The site considered here, on a TIGR01244 family sulfur transferase from Dasania, offers little hydrophobic surface. It consists mostly of polar loops, with an acidic stretch close to several arginines, so a binder must accommodate both charges while competing with water. Structures and outcomes throughout are computational predictions, not measurements.

Target sequence: MKRHTAAFTTAEQIQPSDVAAIAAKGYSLIINNRPDNEAEGQPSSDEIAQAAADAGLQYAHIPIQRSLPQNAIDEMASQLQKAQGPSFAFCRTGTRSTNLWLCTLKGAEQAQAIEHAKTLGYDLSLAKQALNL

Starting design, a 93-residue minibinder: NIIRILLRIIIIQLRILEAVVGGIEAPDLRDLVQEQIRTGQELIQLAQRLLRDPGASRAERQEFIRRAIRNQQRFEMHMKEIREDFEEQAQNQ

Predicted complex (target, then binder):
């Protein structure tokens, strides 16, 4: 997992059994950006949601494929705004989660987050397309 | 026989994926498609074993059917993404 700010972390695919540790680290919200059934053996959104509920975490499923539609950006922004603590987002590699999150930011904060995400090693092609950069 | 029907579908879909995977430029998508090819090969082996063994349990047959249906759904998802990748390549030429 890679921390972008004190409030936001992205990671590769988690298992239901990882959720208790995420809660213990102080996260309040898990956001799943991976479509169900993308790979054999992938935990379903429902399985992660149940583990989140059992651990007292909020959960949202905002699946992303090859584009960042405005409704996904808006829903991501809404969930992050409502979060009562740090948020943890995942997909297959963390890349889609990172790109979607960058699109919820504006101005200097967004520019700074883009540069930091590059230093974390994420491919930012999706955000660049959506932001027309 | 449902297992035989699903086996035929998996073989056809695997051949399509093998034919297109080398042209995928998006690395994340290429990795996903390669993983589906490996899963397809495993499912083919499982189907052939089940067809050879009249004593295979109902649970084993049901699990194969579940995995095969999910594999078909995954194929549809990945083919949509592959088409989009090829379209993007054409636009960037």
């Amino acid at each position: 997992m890679k921390r972008h700010t004190a409030a936001f972390t992205t990671a590769e695919q988690i298992q239901p059994s990882d959720v208790a540790a995420i809660a213990a680290k102080g996260y309040s919200l898990i956001i799943n950006n991976r479509p169900d059934n993308e790979a054999e053996g992938q935990p379903s959104s429902d399985e992660i949601a149940q583990a989140a509920a059992d651990a007292g975490l909020q959960y949202a499923h905002i699946p992303i494929q090859r584009s960042l539609p405005q409704n996904a950006i808006d829903e991501m922004a809404s969930q992050l705004q409502k979060a009562q603590g740090p948020s943890f987002a995942f997909c297959r590699t963390g890349t889609r989660s990172t790109n979607l999150w960058l699109c919820t930011l504006k101005g200097a904060e967004q520019a700074q987050a883009i540069e930091h995400a590059k230093t974390l090693g994420y491919d930012l092609s999706l955000a660049k397309q959506a932001l027309n950069l | 026989n449902i297992i035989r029907i699903l086996l035929r579908i998996i073989i056809i879909q695997l051949r399509i994926l093998e034919a297109v995977v080398g042209g995928i430029e998006a690395p994340d998508l290429r990795d996903l498609v390669q993983e589906q090819i490996r899963t397809g090969q495993e499912l083919i082996q499982l189907a052939q074993r089940l067809l050879r063994d009249p004593g295979a349990s109902r649970a084993e047959r049901q699990e194969f059917i579940r995995r095969a249906i999910r594999n078909q759904q995954r194929f549809e998802m990945h083919m949509k993404e592959i088409r989009e990748d090829f379209e993007e390549q054409a636009q960037n030429q």

The binder's second and third helices face the target's acidic loop, Pro35 to Glu40, along with target Gln65, Arg66, Arg92 and Arg96. Mutations always refer to the binder, and each trial modifies the current lead, initially the starting design.

Trial 1 puts glutamate in place of Ala26, isoleucine in place of Asp28 and leucine in place of Gln73. Asp28 forms a salt bridge with target Arg92, while Ala26 and Gln73 graze target Arg66 and Asn37, respectively. The predicted binder is likely far looser than the current lead. No reliable complex emerges, and the lost salt bridge is only one possible cause.

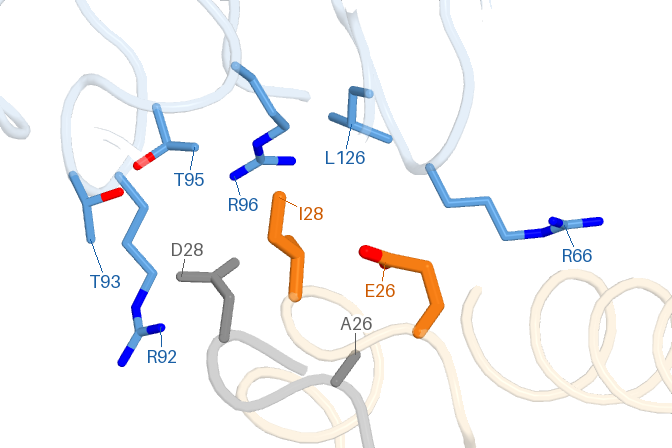
Isoleucine 28 and glutamate 26 near target Arg66, Arg92 and Arg96, with old side chains gray, new ones orange and target residues blue. Dashes in these pictures mark polar contacts in a single prediction; some don't hold up in repeat predictions, and the text doesn't count them.

Trial 2 has glutamate in place of Arg70, leucine in place of Glu81 and lysine in place of Glu84. Arg70 hydrogen-bonds to target Asn37, Glu81 hydrogen-bonds to target Gln65, and Glu84 brushes target Arg66. These mutations render the modelled binder much less sticky. Its placement is uncertain, but both charge reversals could set like charges together.

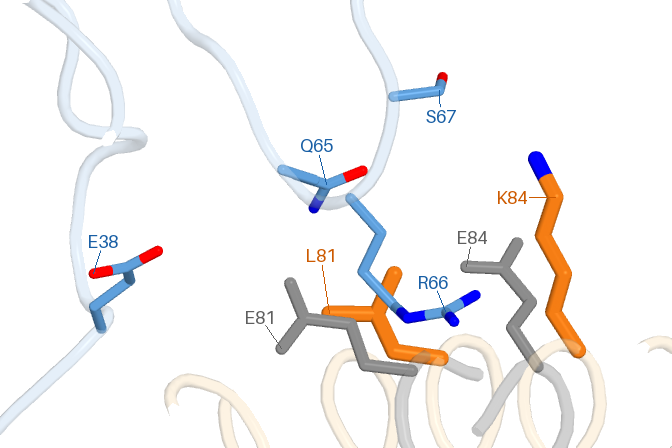
Leucine 81 and lysine 84 with target Glu38, Gln65 and Arg66.

Trial 3 tests arginine in place of His78, which hydrogen-bonds to the backbone of target Glu38. In predicted binding, this is a large step backward, with no dependable pose. Although a cation might seem suited to an acidic loop, arginine may be too long for this backbone contact.

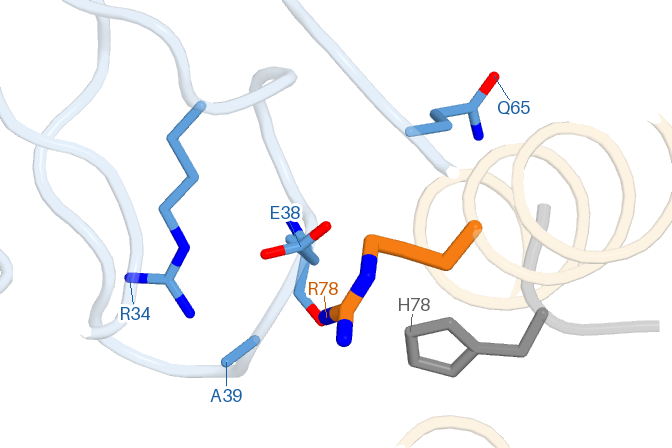
Arginine 78, overlaid on the earlier pose, with target Arg34, Glu38 and Ala39.

Trial 4 introduces glutamate in place of Asp28, threonine in place of Glu35 and glutamate in place of Gln73. Asp28 pairs with target Arg92, and the other two only skim the acidic loop. The result is predicted to bind about as tightly as the current lead, which stays. Glu28 reaches both target Arg92 and Arg96 but lies near the like-charged target Glu38. Binder Arg74 loses its salt bridge to target Glu40 and His78 its backbone hydrogen bond, so gains and losses may cancel.

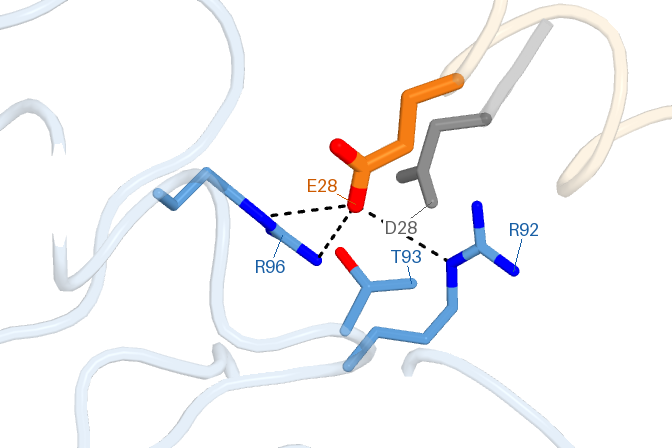
Glutamate 28 with target Arg92, Thr93 and Arg96.

Trial 5 places alanine in place of Arg74, which hydrogen-bonds to target Asn37, lies along target Glu38 to Glu40 and pairs with that last acid. The mutation appears to compromise predicted binding severely, leaving no convincing complex. A methyl group supplies neither the reach nor the charge, suggesting that Arg74 anchors the binder on this loop.

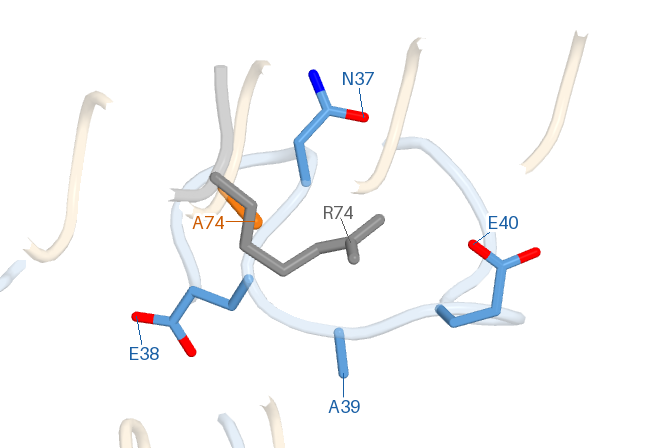
Alanine 74 with target Asn37 through Glu40.

Trial 6 combines histidine in place of Leu32, histidine in place of Arg67 and alanine in place of Arg74. Leu32 rests against target Glu38 and Arg92, and both arginines pair with target Glu40. The computed binder is likely far looser and has no settled position. Alanine 74 does this alone, so little can be learned about the histidines.

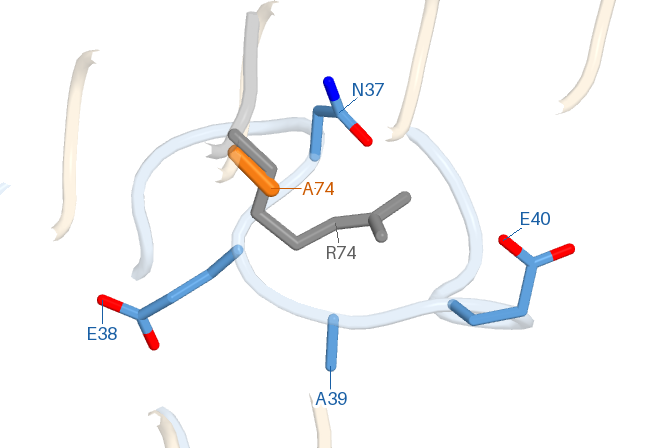
Alanine 74, overlaid on the earlier pose, with target Asn37 through Glu40.

Trial 7 brings aspartate in place of Ala26, lysine in place of Arg70 and tyrosine in place of Glu88. Ala26 grazes target Arg66, Glu88 forms a salt bridge with it, and Arg70 hydrogen-bonds to target Asn37. Together the mutations make the modelled binder stickier, and it becomes the current lead. Asp26 now pairs with target Arg66, Lys70 keeps a backbone hydrogen bond to target Asn37, and Tyr88 meets target Gln129. Binder Gln73 and Met77 gain contacts on the acidic loop, while Asp31 releases target Arg92. The relocated salt bridge may help, but no mutation is isolated.

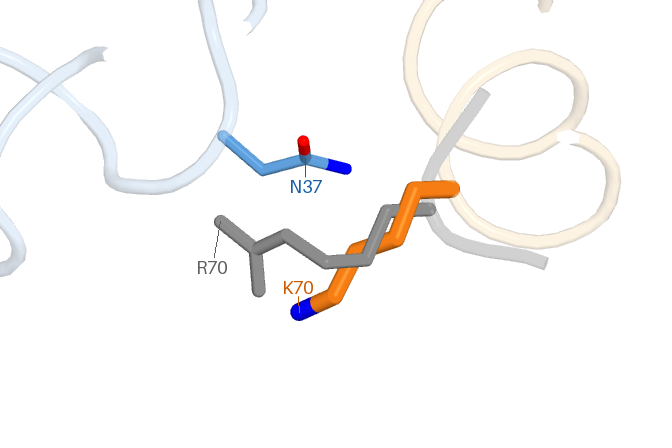
Lysine 70 with target Asn37.

Trial 8 uses asparagine in place of Leu32, leucine in place of Arg67 and leucine in place of Met77. The original residues contact target Glu38 and Arg92, target Glu40, and target Pro35 and Glu38, respectively. For predicted binding, this is a major setback, without a trustworthy pose. Losing both nonpolar packing at 32 and a charge pair at 67 could account for it.

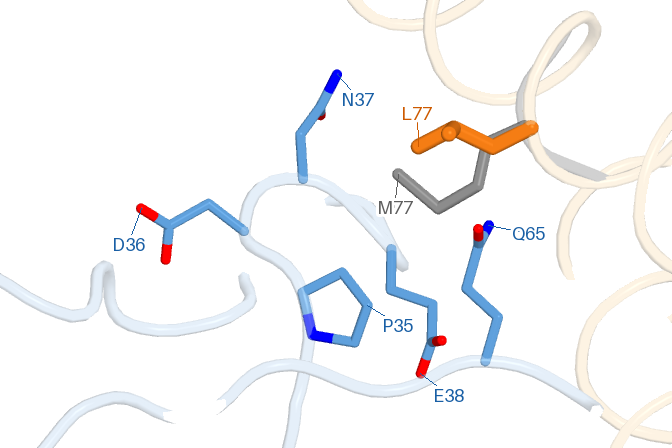
Leucine 77, overlaid on the earlier pose, with target Pro35, Asn37 and Glu38.

Trial 9 has alanine in place of Asp28, glutamate in place of Leu32 and leucine in place of Lys80. Asp28 now bridges target Arg66 and Arg92, Leu32 sits against target Glu38 and Arg92, and Lys80 hardly reaches target Gln65. The resulting binder is predicted to be far looser and cannot be placed reliably. Plausibly, it gives up a useful acid and adds one too near target Glu38.

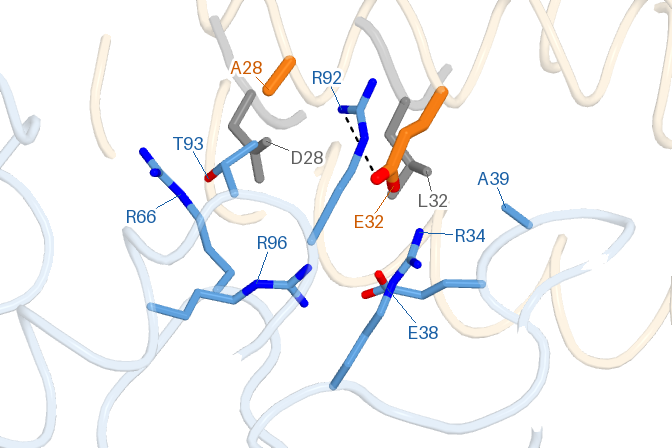
Glutamate 32 and alanine 28 with target Glu38, Arg66 and Arg92.

Trial 10 tests asparagine in place of Thr39, which leans on target Glu40. The mutation appears to weaken predicted binding. Asn39 makes only glancing contact, suggesting that threonine's branched shape fits better here.

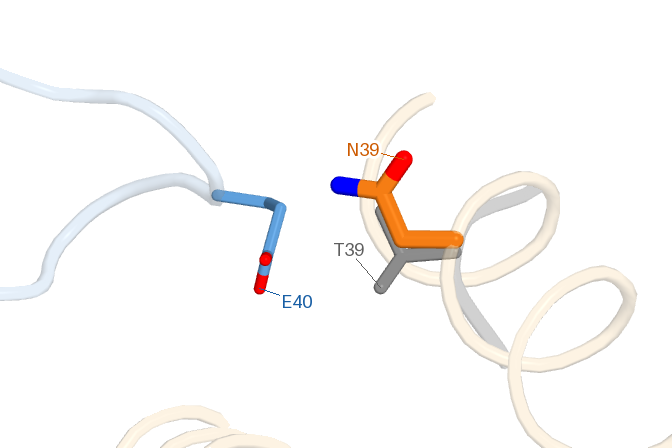
Asparagine 39 with target Glu40.

Trial 11 puts glutamate in place of Asp26, glutamate in place of Thr39 and glutamine in place of Tyr88, residues that contact target Arg66, Glu40 and Gln129, respectively. The modelled binder is likely looser than the current lead. Glu26 keeps the salt bridge and Gln88 adds a hydrogen bond, but Glu39 presses against target Glu40, making repulsion a reasonable suspect. That target acid also switches partners, from binder Arg67 to binder Arg66.

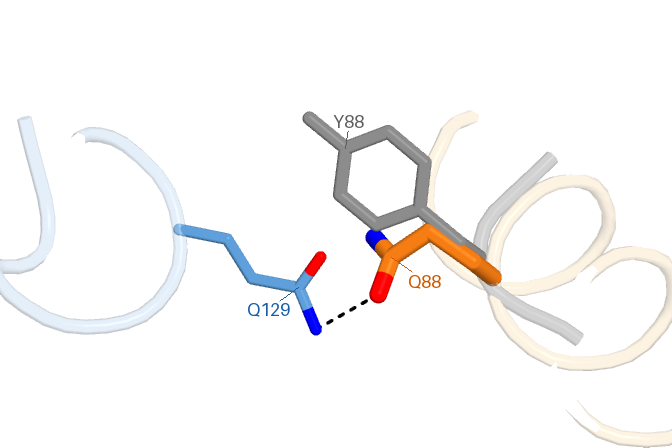
Glutamine 88 with target Gln129.

Trial 12 introduces proline in place of Asp28, asparagine in place of Thr39 and arginine in place of Lys70. Asp28 pairs with target Arg66 and Arg92, Thr39 touches target Glu40, and Lys70 holds target Asn37. The predicted binder becomes much less sticky. Arg70 preserves the lysine's contacts, but Pro28 forms no salt bridges and Asn39 again makes scant contact. Proline may also distort the helix, compounding the known cost of asparagine.

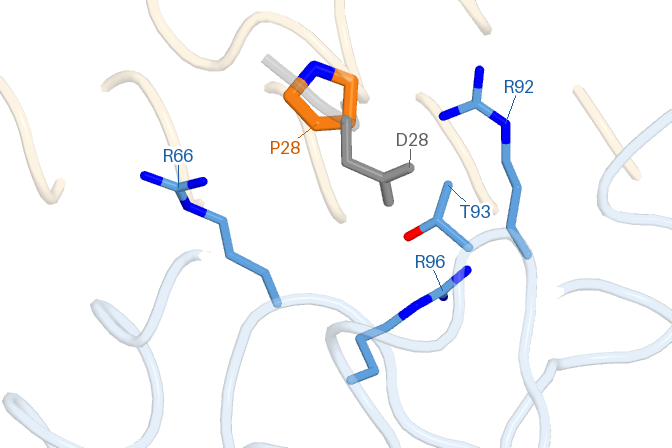
Proline 28 with target Arg66, Arg92 and Arg96.

Trial 13 combines lysine in place of Leu32, histidine in place of Arg74 and arginine in place of His78. All three original residues touch target Glu38, with Arg74 spanning target Asn37 to Glu40. In predicted binding, this is a long step backward, and no credible pose remains. Arginine 78 was already damaging alone, and histidine probably lacks the reach needed at 74.

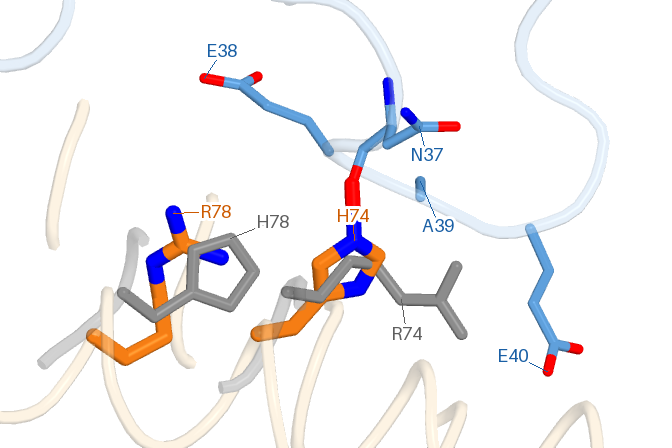
Histidine 74 and arginine 78 with target Asn37 through Glu40.

Trial 14 has phenylalanine in place of Lys70, tyrosine in place of Arg74 and glutamine in place of Tyr88. The two basic residues hold the acidic loop, and Tyr88 touches target Gln129. The result is computed to be a far looser binder, with no secure placement. Neutral, rigid rings are presumably poor substitutes for flexible cations on this loop.

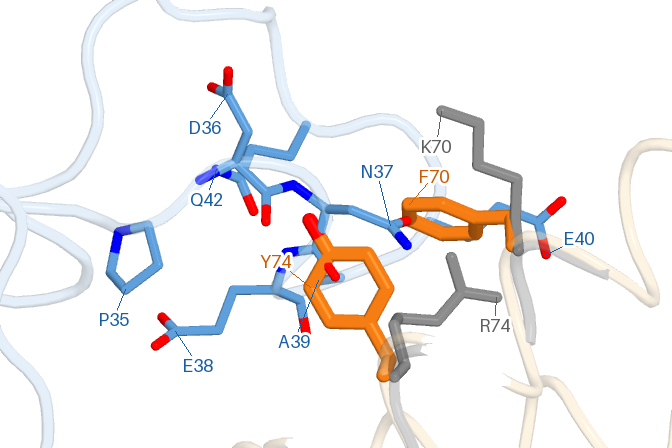
Tyrosine 74 and phenylalanine 70, overlaid on the earlier pose, with target Asn37 through Glu40.

Trial 15 uses alanine in place of Asp28, aspartate in place of Glu81 and aspartate in place of Glu84. Asp28 pairs with target Arg66 and Arg92, Glu81 lies against target Gln65 and Arg66, and Glu84 brushes the latter. The mutations appear to reduce predicted binding. Ala28 forms no salt bridges, Asp81 misses target Gln65 and Asp84 has no lasting contact, so lost charge and shorter reach may both contribute.

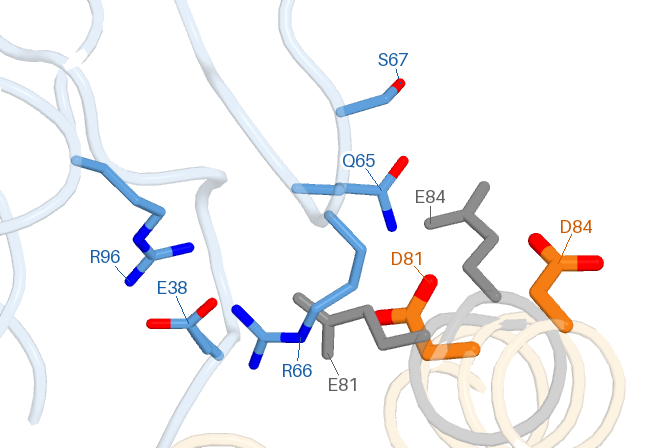
Aspartates 81 and 84 with target Glu38, Gln65 and Arg66.

Trial 16 tests isoleucine in place of Leu32, which rests against target Glu38 and Arg92. The modelled binder is likely tighter and becomes the current lead. Ile32 keeps both neighbors, and binder Asp31 regains its salt bridge to target Arg92, although Gln73 and Met77 lose their added loop contacts. A subtly better fit is possible, but the contacts do not clearly explain the gain.

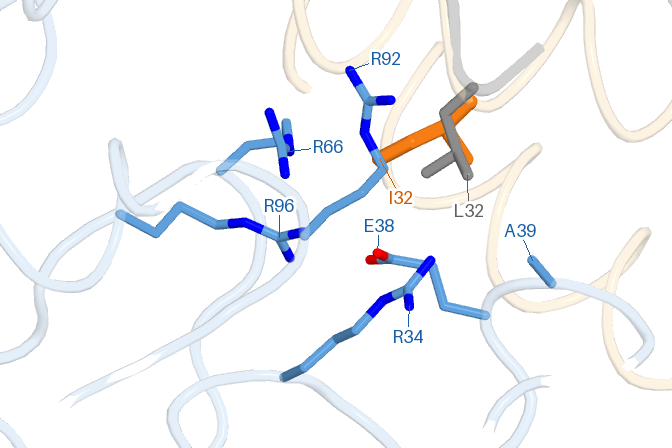
Isoleucine 32 with target Glu38 and Arg92.

Trial 17 brings glutamate in place of Asp28, aspartate in place of Gln36 and arginine in place of Glu42. Asp28 by now pairs with target Arg66, Arg92 and Arg96, Gln36 has no lasting contact, and Glu42 lies near target Glu40. The mutations render the predicted binder stickier and are kept. Glu28 retains target Arg92 and Arg96, while Asp36 and Arg42 only skim the acidic loop. Binder Glu81 regains its hydrogen bond to target Gln65, and Asp31 again releases target Arg92. Relief of repulsion at 42 may matter, but the credit cannot be divided.

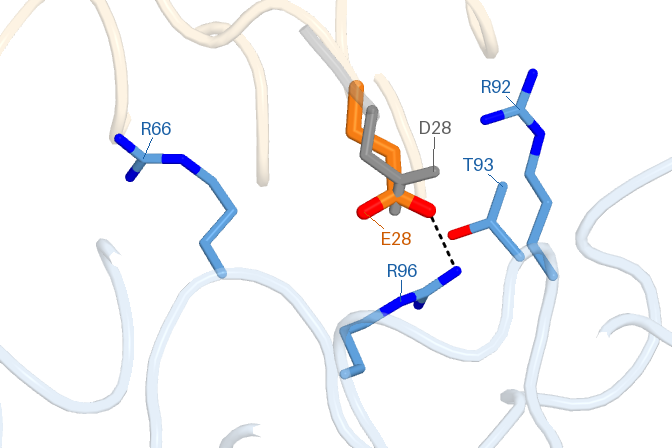
Glutamate 28 with target Arg66, Arg92 and Arg96.

This design is the best overall, with a confidently modelled interface and far better predicted binding than the start. It carries Asp26, Glu28, Ile32, Asp36, Arg42, Lys70 and Tyr88.

Final design: NIIRILLRIIIIQLRILEAVVGGIEDPELRDIVQEDIRTGQRLIQLAQRLLRDPGASRAERQEFIRRAIKNQQRFEMHMKEIREDFEYQAQNQ

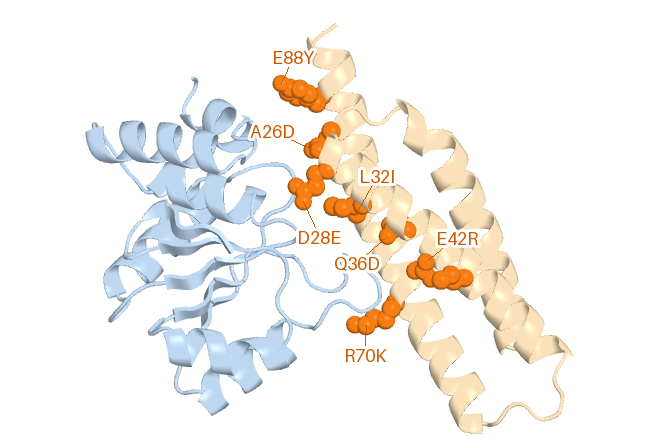
The final complex, with the target pale blue, the binder pale orange and side chains that differ from the start as orange spheres.

The predictions favor a binder that matches each charged region separately. On the target's acidic loop, they favor arginine at binder position 74, histidine at 78, lysine or arginine at 70 against target Asn37, and arginine at 67 against target Glu40. Opposite the target's arginines, they favor acids, at 26 and 85 for Arg66 and at 28 for Arg92 and Arg96, with a glutamate at 81 long enough to reach target Gln65. Branched, uncharged side chains suit the packing positions, namely isoleucine at 32 and threonine at 39. The predictions argue against alanine at 74, arginine at 78 and asparagine at 39, each tested alone. With less certainty, because other mutations accompanied them, they also disfavor rings at 70 or 74, polar residues at 32, an acid at 39 and loss of the acid at 28.